Shaping a nanobody against an archaeal single-stranded DNA-binding protein

The surface this nanobody covers consists of largely hydrophobic strands, their adjoining loops and an arginine-rich segment near the amino terminus. It belongs to a single-stranded DNA-binding protein from an unclassified Candidatus Bathyarchaeota organism.

Target sequence: MLGVGGRMRVRPIQNGKDVDFDVIGEDWNTYQLKDGTILKVKMVLAGVIRLNNKFDPLGNPIYLIKSTNVVRVMDVPGELKRKPKPSTTPTV

Starting nanobody: EVQLVESGGGLVQTGDSLRLSCAASGSIFIINIMAWFRQAPGKQRELVARVYLMGYIEYADFAKVRFTISRDTAKQTVYLQMSSLRPEDTAVYYCAVADFDDDYWGQGTQVTVSS

Computed backbone of the complex, before any changes:
Amino acid sequence: MLGVGGRMRVRPIQNGKDVDFDVIGEDWNTYQLKDGTILKVKMVLAGVIRLNNKFDPLGNPIYLIKSTNVVRVMDVPGELKRKPKPSTTPTV
Amino acid sequence: EVQLVESGGGLVQTGDSLRLSCAASGSIFIINIMAWFRQAPGKQRELVARVYLMGYIEYADFAKVRFTISRDTAKQTVYLQMSSLRPEDTAVYYCAVADFDDDYWGQGTQVTVSS
């Protein structure tokens, strides 16, 4: 019932093995927002665990996956940008 | 951070069916597992069913015949279809999800099955 460290866990009690990997392809998805901004998003694989002795009905190992998204905001239309705040000293 | 919103609990009679829903929202990470657990009064929380990222499903023995778990990946929502309910199914049902490192739990929804 309880997982590693005495906490209740959603995944099975058994641990898995970290699996190293090489990047073969990793590209940006590019979106034109309706306000004119270009948004780029890329999923980056950050980790893979193969569960010990856990298989699907086809006999394939079960994998857990860690990923993150990297996001870039590009080509923002000028009317949407906030003007930089000028440096000001309060008058007293 | 992931927020879980459960719905579908309630009071029903023996033999009835009930469908629980749970929607996950928040972080943009991959949800590797979505699951239902339950806790009856005076008992420890126990697995009901879990579904893995690519659709593999595991059931607790008591749930294999009468309960069906399913996942809508586009909505990041997990369901539990409960059929032929019995008084011993009375419990708080918790939605749960796992990412690579952490687990997230809902607040639970009460299911009460009367004779």

Residues are numbered sequentially along each chain, not by an antibody scheme. All structures are computed, and every effect comes from comparing modelled interfaces rather than from measurement. Each variant carries two swaps in the binder, so neither can be judged alone. It is compared with the reference, the best design so far.

The predicted effect on affinity of Tyr52 to Gln with Phe100 to Asn is detrimental. In the reference, the tyrosine lies against target Pro12 and Ile62, and the phenylalanine covers target residues Gly47 through Ile49 and Leu64 through Lys66. The variant cannot be placed reliably, perhaps because small polar amides are poor substitutes for rings on a hydrophobic surface.

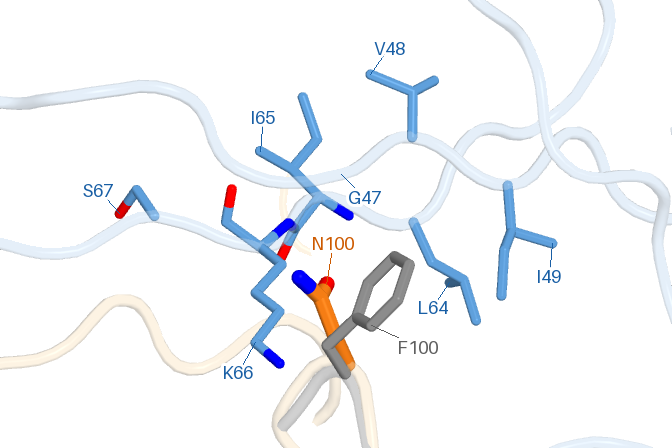
Phe100 to Asn is overlaid on the reference pose near target Ile49 and Leu64, with the old side chain gray, the new one orange and target residues blue. Throughout, dashed lines are the polar contacts of just the one model drawn; the discussion ignores those that don't recur across predictions.

Put simply, Ile28 to Glu with Ile33 to Glu is predicted to make the binder stick less tightly. Ile28 meets target Asn69, while Ile33 rests on target Val10, Arg11 and Leu64. No dependable arrangement emerges, and burying a charge at position 33 is a plausible cost.

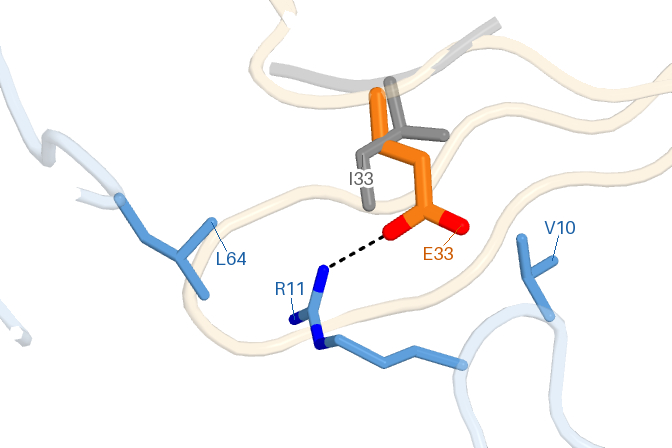
Ile33 to Glu is shown beside target Val10, Arg11 and Leu64.

In the model, Ile28 to Thr with Arg50 to Glu appears to boost binding. Thr28, in CDR1, keeps no lasting contact. In CDR2, position 50 trades contacts with target Pro12 and the Val10 backbone for a salt bridge to target Arg7. An acid probably suits this positively charged segment better than another arginine. This variant becomes the reference.

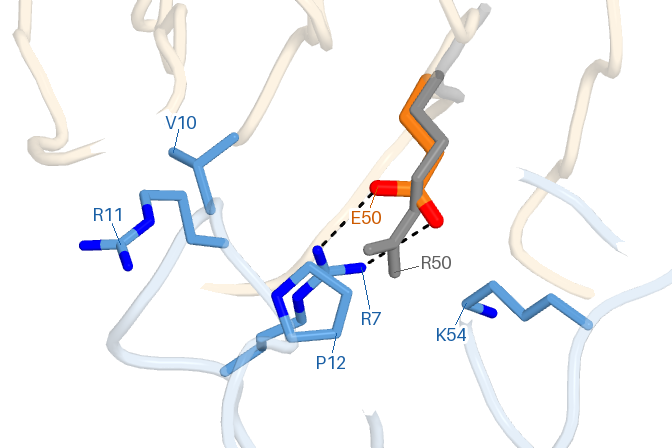
Arg50 to Glu is shown with target Arg7, Val10 and Pro12.

Given Tyr56 to Trp and Asp102 to Trp, the variant is expected to fall short of the reference in binding. Trp56 keeps target Lys54 and Ile62 and adds Phe55, while Trp102 leans on target Arg7. However, the binder shifts and loses the Glu50 salt bridge, suggesting that the added bulk displaces useful contacts.

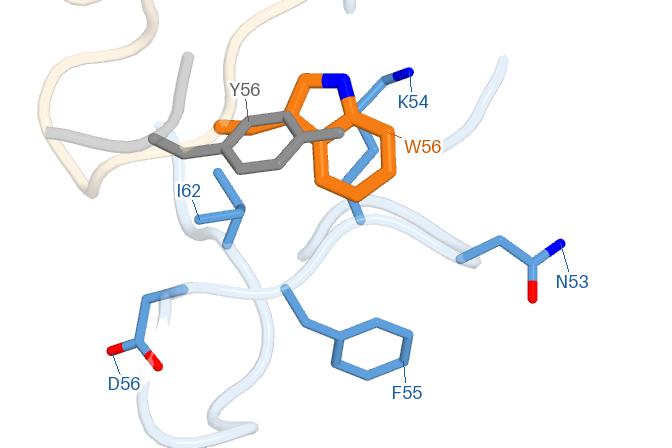
Tyr56 to Trp is shown against target Lys54, Phe55 and Ile62.

For Ile30 to His with Tyr52 to Phe, the computed effect on affinity is unfavorable. Ile30 normally touches target Ile65, and Tyr52 now sits among target Leu51, Lys54, Ile62 and Leu64. The variant's placement is uncertain, so the contacts cannot show whether the polar histidine or the missing hydroxyl matters.

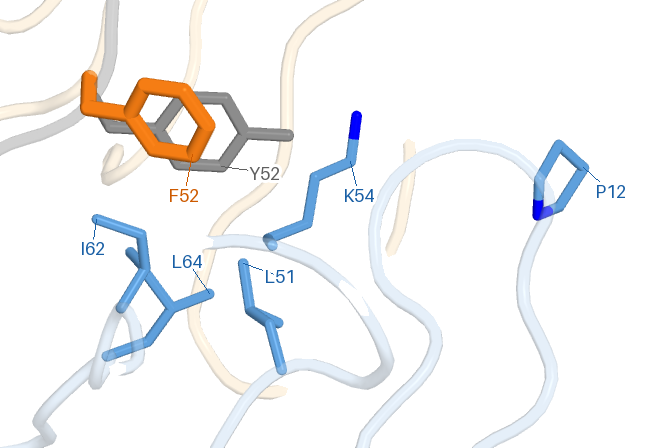
Tyr52 to Phe is shown among target Leu51, Lys54, Ile62 and Leu64.

Val97 to Pro with Asp101 to Val, both in CDR3, is predicted to loosen the binder's hold greatly. Val97 only grazes target Val10, but Asp101 forms a salt bridge with target Lys66. No convincing complex results. Valine cannot pair with that charge, and proline may distort the base of the loop.

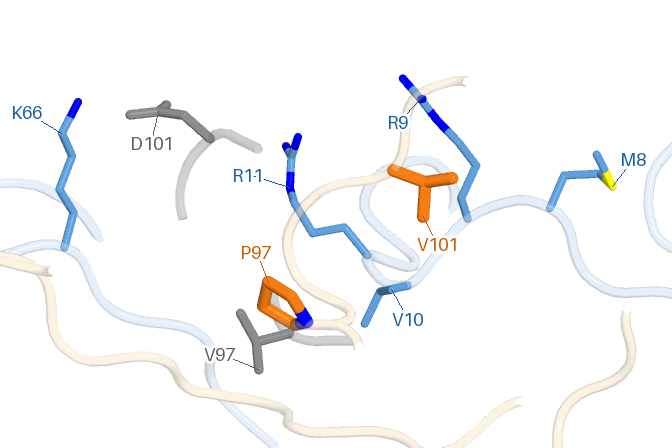
Asp101 to Val and Val97 to Pro are overlaid on the reference pose near target Val10, Arg11 and Lys66.

As modelled, Asp101 to Thr with Asp103 to Glu appears to compromise binding. Thr101 loses the bridge to target Lys66. Glu103 keeps a hydrogen bond to the target backbone at Val10 but loses the one at Arg11, suggesting that the shorter acid fits better.

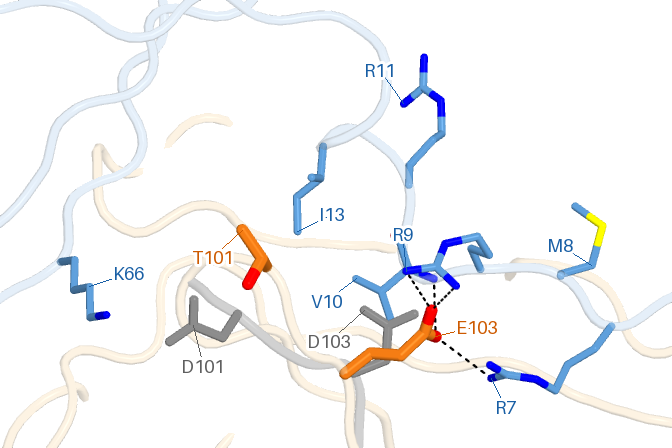
Asp103 to Glu and Asp101 to Thr are shown with target Val10, Arg11 and Lys66.

With Asn32 to Tyr and Asp99 to Gln, expected binding falls far below that of the reference. Asp99 hardly reaches the target, whereas Asn32 nestles against target Leu64 and hydrogen-bonds to the Ile65 backbone. The variant finds no clear position, possibly because a bulky ring cannot reproduce that close approach.

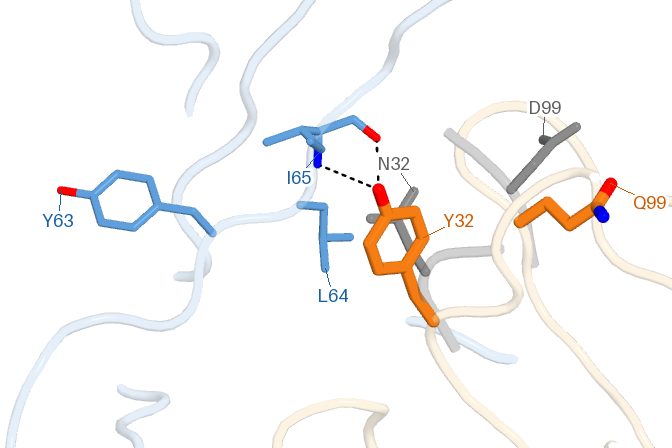
Asn32 to Tyr and Asp99 to Gln are shown with target Tyr63, Leu64 and Ile65.

The predicted effect on affinity of Phe29 to Trp with Asp102 to Gly is beneficial. Phe29 merely brushes target Ser67, but the larger tryptophan spreads over target Ala46, Lys66, Ser67 and Thr68. The backbones of binder Thr28 and Ile30 gain hydrogen bonds to target Thr68 and Ser67, respectively, suggesting that CDR1 settles against the strand. Position 102 still just skims target Arg11. Both swaps enter the reference.

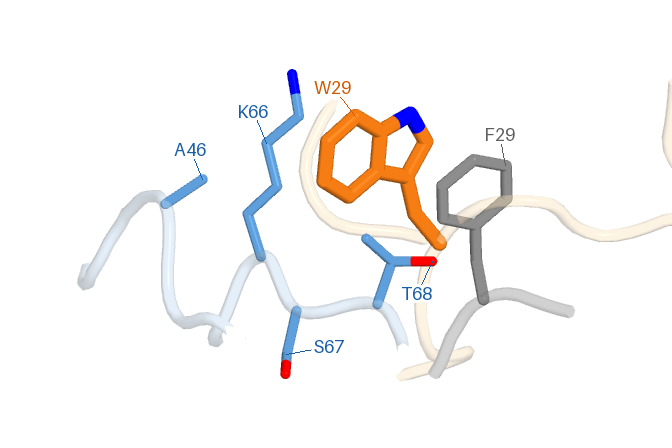
Phe29 to Trp is shown against target Ala46, Lys66, Ser67 and Thr68.

In plain terms, Tyr52 to Ile with Ala98 to Pro is predicted to make the binder stick far less tightly. The swaps remove the ring lying on target Lys54, Ile62 and Leu64, and the small residue beside target Val10 and Arg11. The model gives no trustworthy placement; lost packing and a constrained backbone could both contribute.

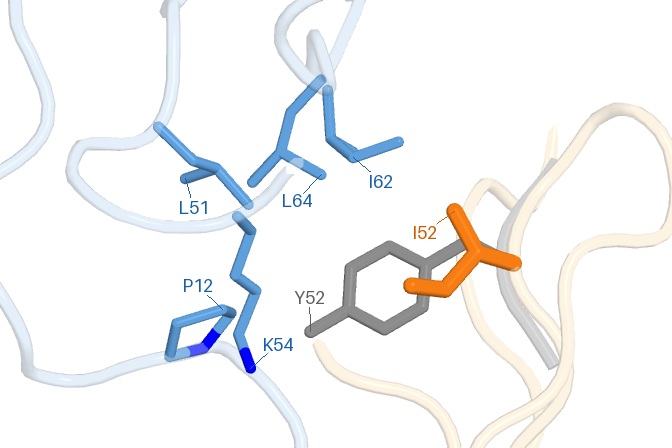
Tyr52 to Ile is overlaid on the reference pose near target Lys54, Ile62 and Leu64.

In the prediction, Asp101 to Thr with Asp103 to Phe appears to weaken binding severely. Salt bridges to target Lys66 and Arg9 disappear, as do hydrogen bonds to the target backbone at Val10 and Arg11. The binder shifts, and Phe103 rests on target Arg11, apparently a poor exchange for those polar links.

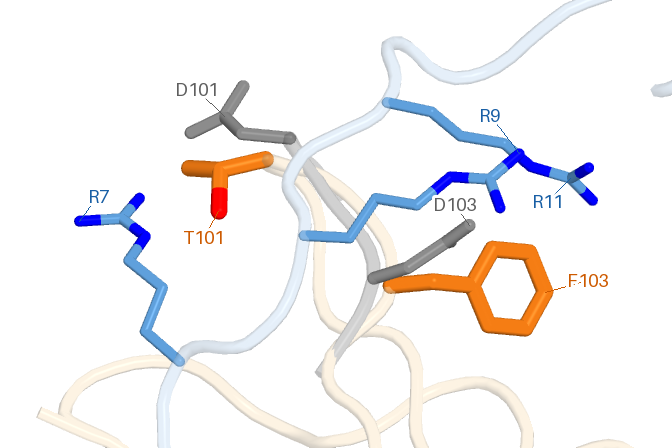
Asp103 to Phe and Asp101 to Thr are shown near target Arg7, Arg9 and Arg11, with the old binder overlaid on the new pose.

Given Thr28 to His and Met54 to Gln, the variant is expected to surpass the reference in binding. His28 keeps the backbone hydrogen bond to target Thr68 and also presses against that residue. Like methionine, Gln54 contacts target Ile62, but it adds hydrogen bonds to target Asp56 and the backbones of Pro61 and Tyr63. An amide, which both donates and accepts such bonds, seems well matched here. This variant becomes the reference.

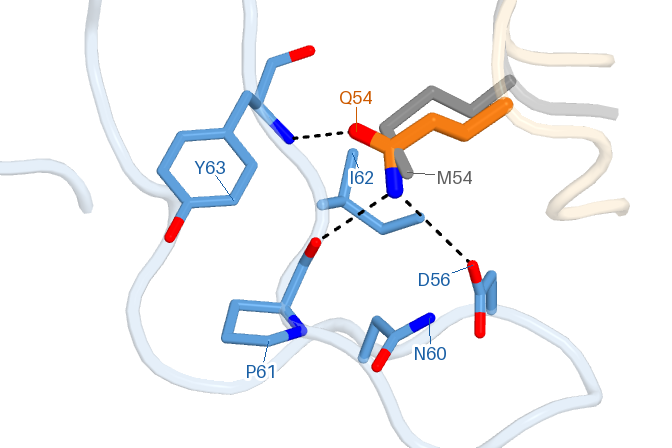
Met54 to Gln is shown among target Asp56, Pro61, Ile62 and Tyr63.

The computed effect on affinity of Phe100 to Leu with Gly102 to Asp is strongly detrimental. Leucine remains hydrophobic but no longer reaches target Gly47 and Val48, and Asp102 scarcely meets target Arg7. The binder shifts and His28 loses target Thr68, so the disturbance seems to extend to CDR1.

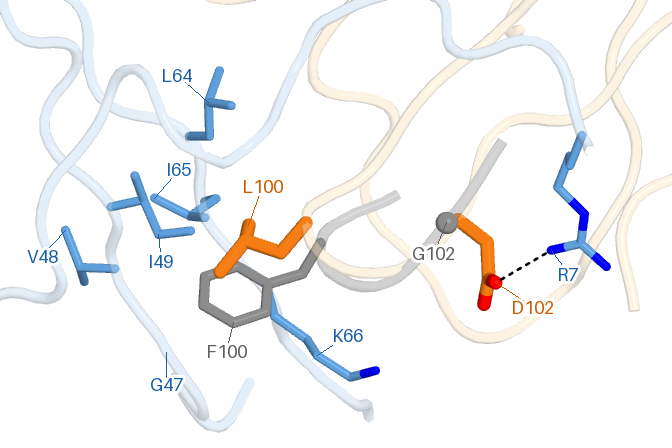
Phe100 to Leu and Gly102 to Asp are shown with target Arg7, Gly47, Val48 and Ile49.

Ile30 to Leu with Val97 to Leu is predicted to make the binder's grip much weaker. Leu30 retains target Ile65 but loses the packing and backbone hydrogen bond with Ser67, while Leu97 makes no persistent contact. His28 and Trp29 also lose contacts. Isoleucine's branching near the backbone may help hold CDR1 along the strand.

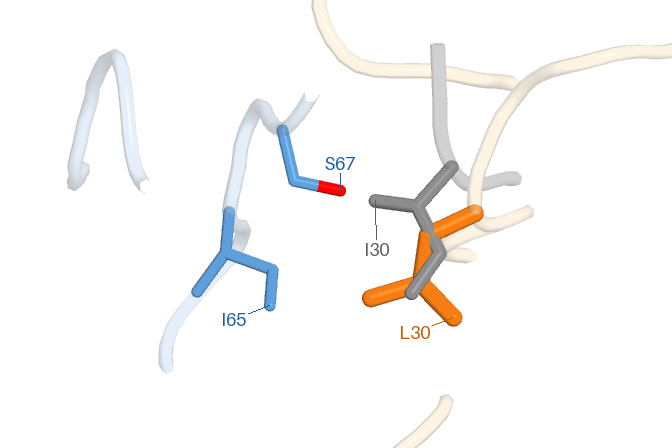
Ile30 to Leu is shown beside target Ile65 and Ser67.

In the model, Tyr56 to His with Phe100 to Leu appears to impair binding greatly. His56 exchanges packing against target Lys54 for a hydrogen bond to the Phe55 backbone. Leu100 again misses target Gly47 and Val48, and CDR1 again loses contacts. The repetition points to a need for the broad ring, without proving it.

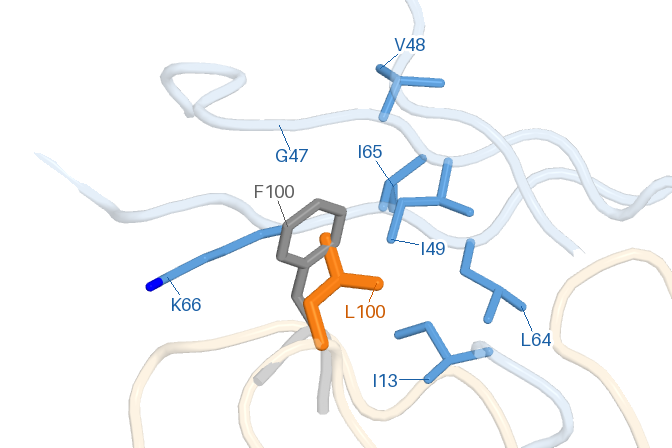
Phe100 to Leu is shown among target Gly47, Val48, Ile49 and Leu64.

With Gly55 to Leu and Gly102 to Ala, the variant is expected to fall far short of the reference in binding. Leu55 finds no stable partner, and Ala102, like glycine, only grazes target Arg11. Yet His28 loses target Thr68 and Trp29 loses target Ala46. The local contacts do not explain this, although glycine may permit loop shapes that other residues resist.

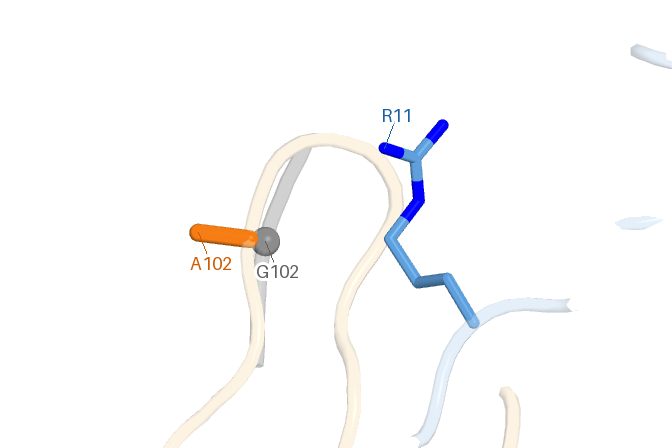
Gly102 to Ala is shown near target Arg11.

The best design overall carries Ile28 to His, Phe29 to Trp, Arg50 to Glu, Met54 to Gln and Asp102 to Gly. Its predicted binding is far better than that of the starting nanobody, though confidence in its interface is moderate.

Final nanobody: EVQLVESGGGLVQTGDSLRLSCAASGSHWIINIMAWFRQAPGKQRELVAEVYLQGYIEYADFAKVRFTISRDTAKQTVYLQMSSLRPEDTAVYYCAVADFDGDYWGQGTQVTVSS

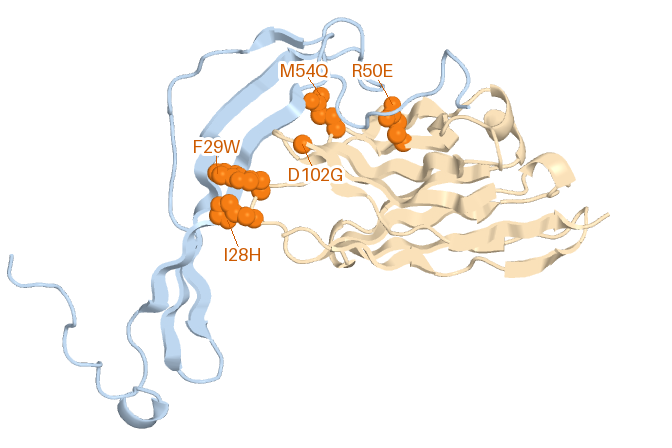
The final complex shows the target in pale blue and the binder in pale orange, with changed side chains as orange spheres.

Against the target's strands, the predictions favor a binder with broad rings at Trp29, Tyr52 and Phe100, hydrophobic packing from Ile30 and Ile33, and hydrogen bonds from Asn32 and the backbones of His28 and Ile30. Around this core they favor an amide at Gln54, acids at Glu50 and Asp101 facing target Arg7 and Lys66, and the short Asp103 against the target's amino-terminal backbone. Since swaps come in pairs, each preference is an inference. The predictions disfavor shrinking the central rings, burying charge, removing those acids, adding proline to CDR3, or enlarging Asn32, Gly55, Tyr56 or Gly102.